The target was the putative tyrosine-protein phosphatase OCA1 from Meyerozyma guilliermondii.

Target sequence: MSRKVVQPPSLRIIPPLNFCPVEKQLYRSGQPSIINQSFLQDLNLKTIIWLASEEPQEEFLDYCSMNSINIEFVGMINDDYSYQNVNPWDSLNETTIKKALELICDRNNYPMLVCCGMGRHRTGTVIGCLRRLQGWNLASVSEEYRRFTGARGGRILVELLIEGFDISTVEIGSGKGSSMARKKR

Starting minibinder: GEEEFVKELLEKARELLKIYKTSGISKKELFKRAEKVFIELFKKYGGGIDTDDEDDTDVSFLKDDFLRDIAELSYSLFMMWLKKLLQ

In silico complex, binder last:
């Protein structure tokens, strides 16, 4: 089934900030918007893991809807007033990292994009934890993370969070996709 | 700096655990106190962000998003340590 093109052909193809393949059909970037539509069209995305706190542009939501792209809002603050009393610093915690990883470990969600505002620290935390789950040594995990942090460089707290995350709590063998590396303790 | 901030986060997590073990407060009260301690530390250190290390061209409008990311990630680290110490 061919994917539906939402806009007329564009003379400019603009990737989202910090865009990069992580592995086959898995991508990472900063927050995409409608200006990235021509670029994203070629990826044939099925799922976007949205780690950013800000809502997507309405036009971008329309694009995703028209192309049957599922946006998983893992890091978004709810617009419910009662939610305003929740600690604003608790949006990317152990539970939300686990949810993101479980989505990534389900091949039915592919092709997939993982994004946050700049594609640096929140995205880097989730991808770093994925690499630990895949059995990468910590030096390699840290090297990949620092590649995307820009001029400000890597953060010790992010590297410590990735190192300390309990990968044994992630369920990857539920019969949906067993190609991921074994969990590492 | 960031190293001092991270060091204090760990030290305060250990202090909270010691209080929990000696005073008999509930886990709910422990985590409530942890949140207050985190807010105080984050305010004290500014999240460990050193303005001397930032590019001038990006500082003004990227600062709030960067601070938000650092607050969320450092809180996650703090709570992760506290939960591990409880286990």
């Amino acid at each position: 089934m061919s994917r539906k093109v939402v806009q007329p052909p564009s003379l400019r193809i603009i990737p989202p900030l910090n865009f990069c393949p992580v592995e086959k059909q898995l991508y990472r970037s900063g927050q995409p918007s409608i200006i990235n539509q021509s670029f994203l069209q070629d990826l044939n995305l099925k799922t976007i893991i949205w780690l950013a706190s800000e809502e997507p542009q309405e036009e971008f939501l329309d694009y995703c809807s028209m192309n049957s792209i599922n946006i998983e809002f893992v890091g978004m603050i709810n617009d419910d007033y009662s939610y305003q009393n929740v600690n604003p610093w608790d949006s990317l915690n152990e539970t939300t990292i686990k949810k993101a990883l479980e989505l990534i470990c389900d091949r039915n969600n592919y092709p997939m994009l993982v994004c946050c505002g700049m594609g640096r620290h929140r995205t880097g935390t989730v991808i770093g934890c994925l690499r630990r789950l895949q059995g990468w040594n910590l030096a390699s995990v840290s090297e990949e993370y620092r590649r995307f942090t820009g001029a400000r460089g890597g953060r010790i707290l992010v590297e410590l969070l990735i190192e300390g995350f309990d990968i044994s709590t992630v369920e990857i063998g539920s019969g949906k996709g067993s190609s991921m590396a074994r969990k590492k303790r | 700096g960031e190293e001092e901030f991270v060091k204090e986060l760990l030290e305060k997590a250990r202090e909270l655990l010691k209080i929990y073990k000696t005073s008999g407060i509930s886990k709910k009260e422990l985590f409530k106190r942890a949140e207050k301690v985190f807010i105080e530390l984050f305010k004290k250190y500014g999240g460990g962000i050193d303005t001397d290390d930032e590019d001038d061209t990006d500082v003004s409008f990227l600062k709030d998003d960067f601070l938000r990311d650092i607050a969320e990630l450092s809180y996650s680290l703090f709570m992760m340590w506290l939960k591990k110490l409880l286990q």

Every structure here came from a model, and every effect on binding was predicted from those structures rather than measured.

For the first mutant, with arginine in place of the binder's Phe38, tyrosine in place of Glu72, valine in place of Tyr75 and tyrosine in place of Ser76, predicted affinity declined sharply. Phe38, Glu72 and Tyr75 had all rested against the target's Trp89. Glu72 had also formed a salt bridge with target Arg122, and Ser76 a hydrogen bond to the backbone of target Leu92. The mutant could not be placed reliably, so no single change could be blamed. The starting design remained the template, the best design so far and the basis for the next comparison.

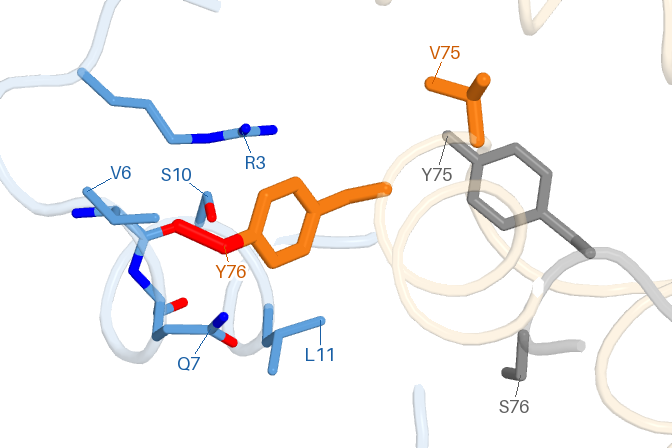
Tyrosine in place of Ser76 and valine in place of Tyr75, with the old binder laid onto the new pose, old side chains gray, new ones orange, and target Arg3, Val6, Gln7, Ser10 and Leu11 blue. Only one of the repeated predictions is pictured each time, with dashes for its possible hydrogen bonds; the discussion ignores those that don't recur across predictions.

I'd call alanine in place of Ser76 a predicted winner for binding the target. It gave up the hydrogen bond to target Leu92 but kept touching target Leu161. My reading is that a methyl group suited this spot between leucines better than a hydroxyl, which is costly to strip of water. This mutant became the template.

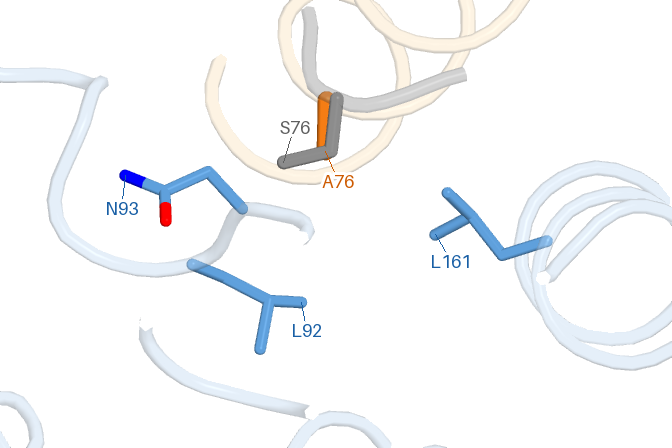
Alanine in place of Ser76, beside target Leu92, Asn93 and Leu161.

With alanine in place of Val6, proline in place of Asp56, isoleucine in place of Glu72 and alanine in place of Ser74, the target was predicted to be engaged worse than by the template. Both alanines only grazed target Leu157, where the old residues had made firm contact. Ile72 lay against target Trp89 and Leu92 but lost the salt bridge to Arg122, while position 56 had no lasting contact either way. Thinner packing or the lost charge could have contributed.

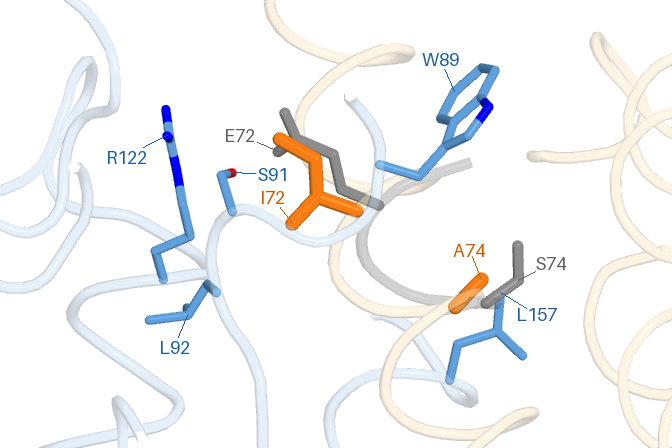
Isoleucine in place of Glu72 and alanine in place of Ser74, with target Trp89, Leu92, Arg122 and Leu157.

For the mutant with proline in place of Gly47, computed affinity declined. Neither residue held a contact with the target, so the interface offered no clear explanation. Proline restricts the backbone and may have altered this binder loop.

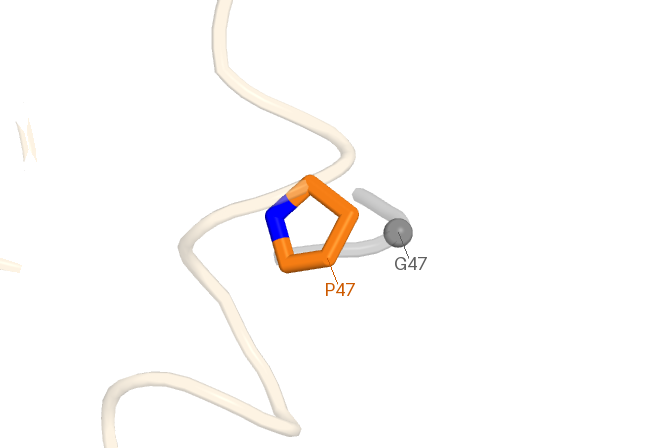
Proline in place of Gly47, with the old binder laid onto the new pose.

I'd call arginine in place of Tyr75 a heavy loser for predicted binding. The tyrosine had hydrogen-bonded to target Asn87 and leaned on Trp89 and Asp90, whereas the mutant gave no trustworthy binding arrangement. As the only change, it suggested that a flexible, charged chain could not stand in for the aromatic ring.

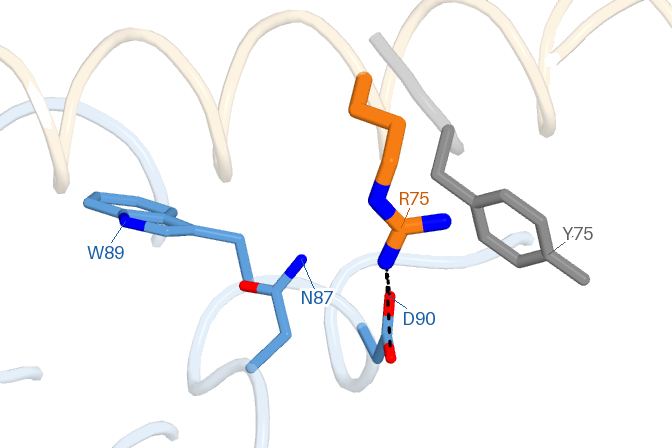
Arginine in place of Tyr75, with target Asn87, Trp89 and Asp90.

With glutamine in place of Glu35, proline in place of Gly47, threonine in place of Glu72 and isoleucine in place of Leu73, the target was engaged better than by the template in the prediction. Thr72 traded the salt bridge for a close fit against target Trp89, Leu92 and Arg122. Ile73 kept leucine's contacts with target His121, Leu157 and Val158 and added Arg122 and Leu161. Pro47 now reached target Leu157, and Gln35 only brushed the Trp89 loop. I suspect the branched residues at 72 and 73 helped, since proline alone had hurt, but neither was isolated. All four changes entered the template.

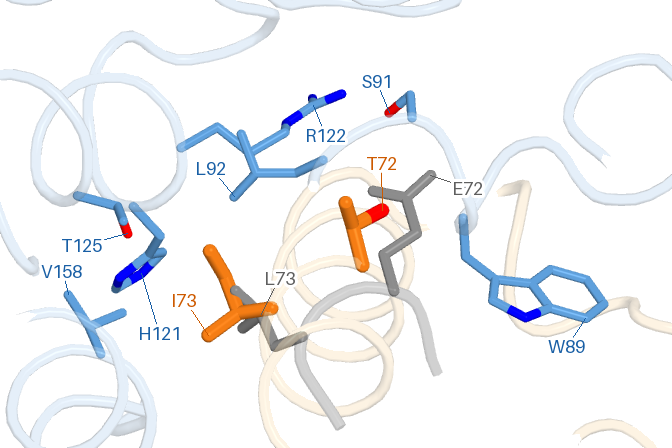
Isoleucine in place of Leu73 and threonine in place of Glu72, among target Trp89, Leu92, His121, Arg122 and Val158.

For the mutant with alanine in place of Val6, lysine in place of Arg68, valine in place of Ile73 and leucine in place of Met80, predicted affinity held about steady. Lys68 preserved the salt bridge to target Glu54. Val73 no longer reached target Arg122 or Leu161, Leu80 also lost Leu161, and Ala6 drew back from target Leu157 and Leu160. These fairly conservative changes seemed tolerable together, but the template was kept.

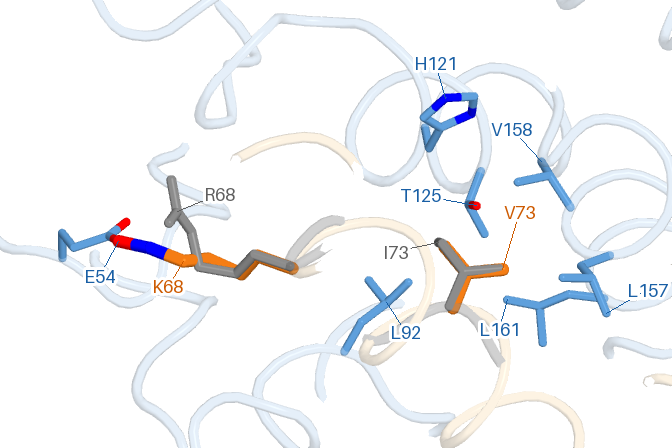
Valine in place of Ile73 and lysine in place of Arg68, with target Glu54, His121, Leu157, Val158 and Leu161.

I'd call proline in place of Asp65 neutral for modelled binding. Both residues sat against target Met118. The position lay at the start of the binder's fourth helix, where proline is usually easy to accommodate. The template did not change.

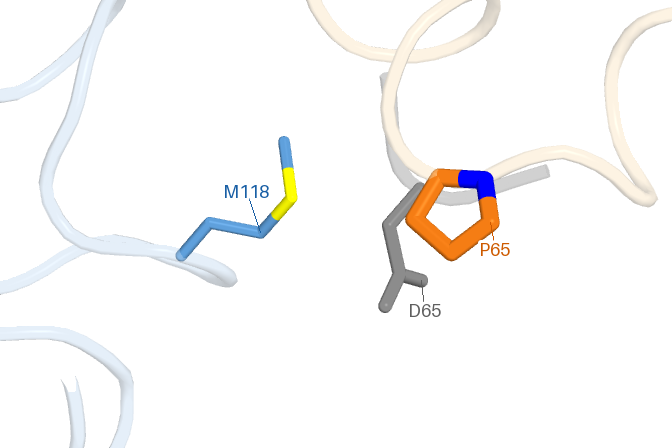
Proline in place of Asp65, next to target Met118.

With alanine in place of both Val6 and Leu17, and proline in place of Asp65, the target was predicted to be engaged slightly better than by the template. The contacts did not explain why. Ala6 loosened its hold on target Leu157 and Leu160, Pro65 only skimmed target Met118, and position 17 had no consistent target contact before or after. All three changes were carried forward.

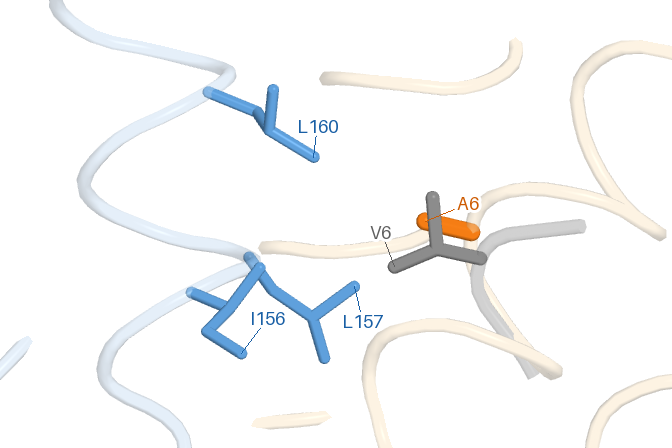
Alanine in place of Val6, near target Ile156, Leu157 and Leu160.

For the mutant with glutamate in place of Asp69, computed affinity held roughly steady. The longer acid kept the salt bridge to target Arg122 and gained hydrogen bonds to the backbone of His121 and Arg122, while losing contact with Met118. Either acid apparently served, and the template retained aspartate.

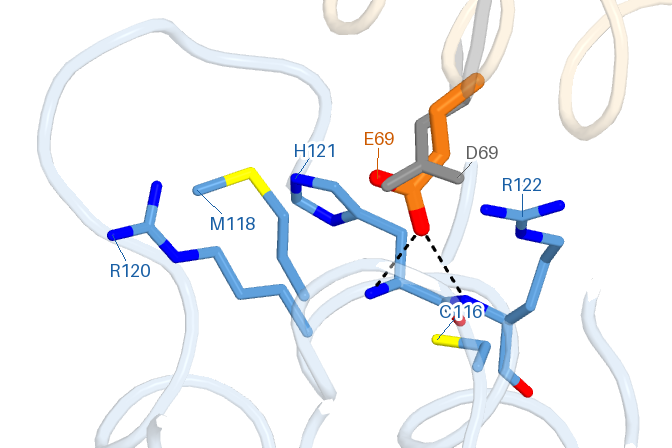
Glutamate in place of Asp69, with target Met118, Arg120, His121 and Arg122.

Taking aspartate in place of Phe66, tryptophan in place of Ile73 and phenylalanine in place of Lys83 together, I'd call the mutant a predicted loser by a wide margin. No dependable complex emerged. Phe66 had covered target Arg152 and Gly153, Ile73 had nestled between target His121 and the Leu157 helix, and Lys83 had paired with target Asp79 and touched Tyr81. Tryptophan was plausibly too bulky for that enclosed site, though the other changes may have shared the blame.

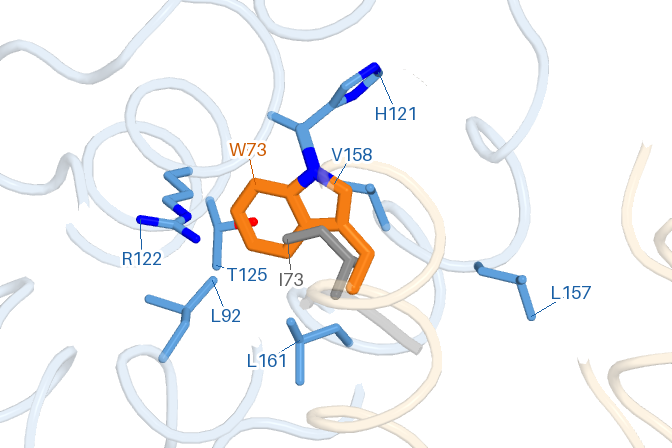
Tryptophan in place of Ile73, with target His121, Arg122, Leu157, Val158 and Leu161.

With valine in place of Phe66, the modelled target was engaged about as well as by the template. Valine stayed against target Arg152 and exchanged Gly153 for Met118, so an aromatic ring seemed dispensable here. The change was not kept.

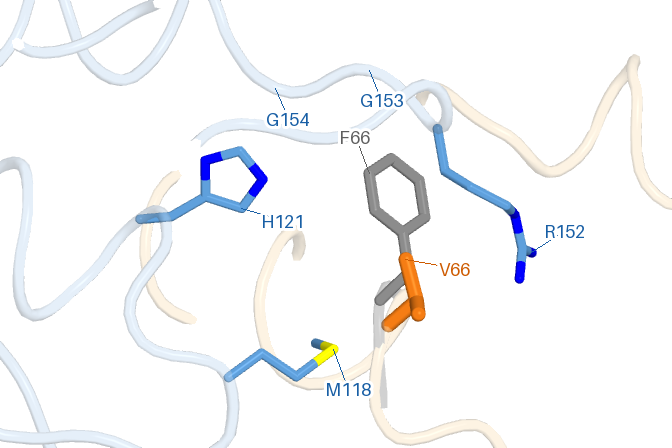
Valine in place of Phe66, near target Met118, Arg152 and Gly153.

For the mutant with aspartate in place of the binder's Glu54, asparagine in place of Phe66, glutamate in place of Asp69 and isoleucine in place of Thr72, predicted affinity hardly moved. Ile72 matched threonine's contacts with target Trp89, Leu92 and Arg122, and Glu69 maintained the salt bridge to Arg122. Asn66 only grazed target Met118 and Arg120, again suggesting that phenylalanine was replaceable. Binder position 54 stayed clear of the target, and the template stood.

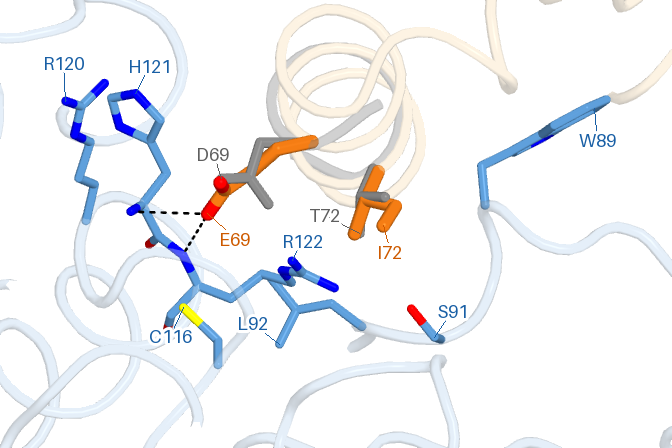
Isoleucine in place of Thr72 and glutamate in place of Asp69, with target Trp89, Leu92, Arg120, His121 and Arg122.

I'd call the combination of asparagine in place of Asp64, glutamate in place of Asp69 and isoleucine in place of Thr72 neutral for predicted binding. Asn64 lost the salt bridge to target Arg152, while Glu69 still paired with target Arg122 and Ile72 lay on target Trp89 and Leu92. The lost bridge was either worth little or offset, perhaps by a new one between binder Lys83 and target Glu94. Nothing was carried forward.

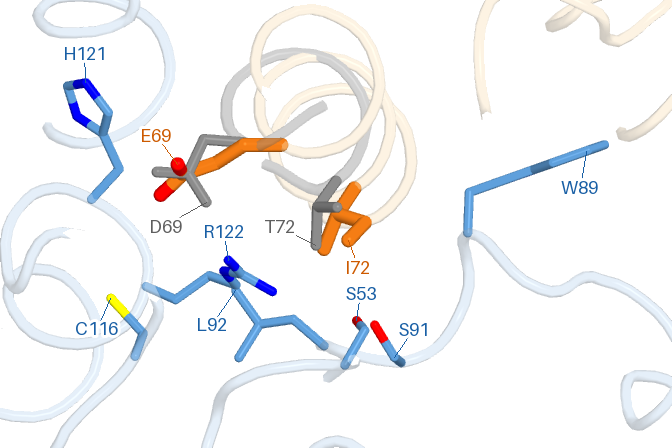
Isoleucine in place of Thr72 and glutamate in place of Asp69, with target Ser53, Trp89, Leu92, His121 and Arg122.

With phenylalanine in place of Glu3, tryptophan in place of Pro47 and tyrosine in place of Ala76, the target was predicted to be engaged far worse than by the template. Phe3 and Trp47 made only glancing contact with target Ile156 and Leu157, respectively, where their predecessors had sat firmly. Tyr76 kept target Leu161, spread across Leu92, Asn93, Glu94 and Ile97, and hydrogen-bonded to the Glu94 backbone. Extra contacts need not mean a better fit: I suspect the ring crowded a site suited to alanine, although it was never tested alone.

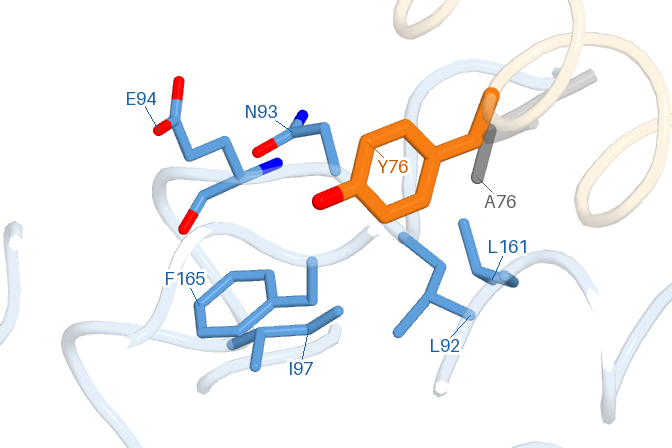
Tyrosine in place of Ala76, among target Leu92, Asn93, Glu94, Ile97 and Leu161.

For the mutant with asparagine in place of Asp64, isoleucine in place of both Phe66 and Thr72, and phenylalanine in place of Leu85, expected affinity stayed about level. The salt bridge to target Arg152 disappeared again, and Ile66 only brushed target Met118 and Arg152. Ile72 kept threonine's neighbours, while position 85 had no stable contact in either form. The area around target Arg152 seemed forgiving, and the template was unchanged.

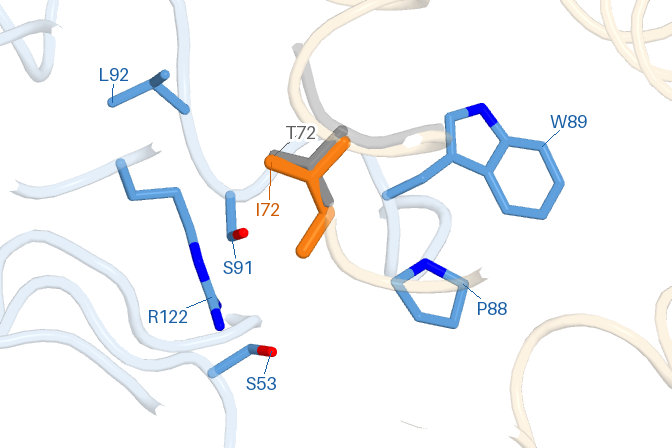
Isoleucine in place of Thr72, beside target Pro88, Trp89, Leu92 and Arg122.

As for tyrosine in place of both Gly46 and Phe66, with serine in place of Thr72, I'd call that a loser for predicted binding, and it was not kept. Tyr46 scarcely reached target Leu157, and Tyr66 retained the old contacts while adding a hydrogen bond to the backbone of target Gly153. Ser72 bonded to the backbone of target Asp90 and Leu92 but gave up the packing against Trp89, Leu92 and Arg122. Threonine's methyl group may have been worth more than those polar contacts, though either tyrosine could also have hurt.

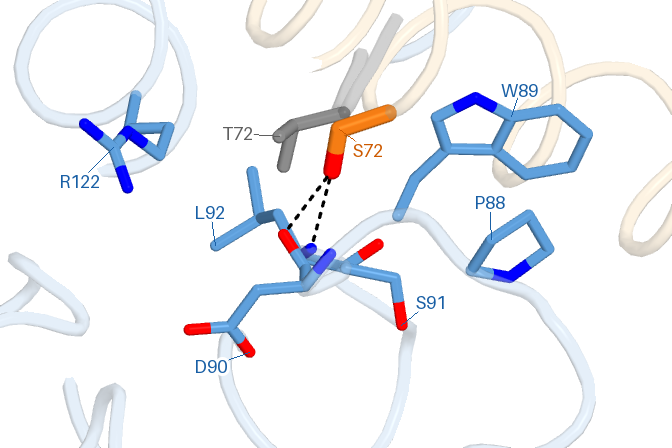
Serine in place of Thr72, with target Trp89, Asp90, Leu92 and Arg122.

The best design overall was the ninth mutant, predicted to bind far better than the start. It carried alanine in place of Val6, Leu17 and Ser76, glutamine in place of Glu35, proline in place of Gly47 and Asp65, threonine in place of Glu72 and isoleucine in place of Leu73.

Its sequence: GEEEFAKELLEKARELAKIYKTSGISKKELFKRAQKVFIELFKKYGPGIDTDDEDDTDVSFLKDPFLRDIATISYALFMMWLKKLLQ

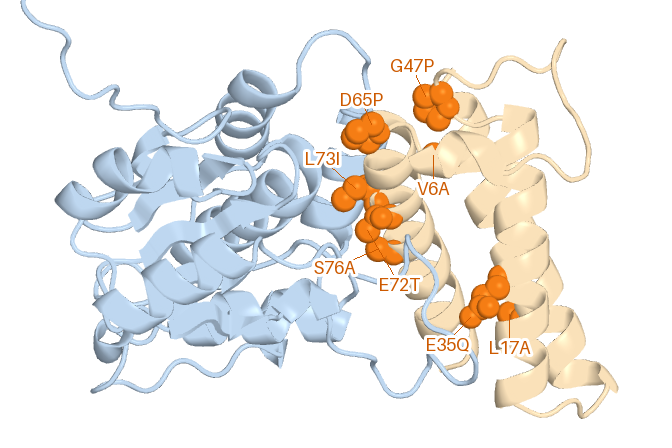
The whole final complex, with the target pale blue, the binder pale orange and side chains that differ from the start as orange spheres.

Overall, the predictions favored a binder whose fourth helix fitted closely against the target's Trp89 loop, His121 and Arg122, and the hydrophobic stretch from Leu157 to Leu161. The clearest preferences on the binder, each supported by a single change, were tyrosine at 75 against target Trp89 and alanine at 76 against target Leu161. Binder Phe38 and Ile39 helped surround that tryptophan, while Leu77, Met80 and Trp81 extended the hydrophobic face.

The predictions also favored a branched residue at binder position 72, threonine or isoleucine, and a modest aliphatic one such as isoleucine at 73, though that evidence came from combined changes. Either acid served at 69 opposite target Arg122, and positions 64 to 66 allowed some variety. They argued against arginine at 75 and, less directly, against bulky aromatics at 73 or 76 and trading the packing at 72 for hydrogen bonds.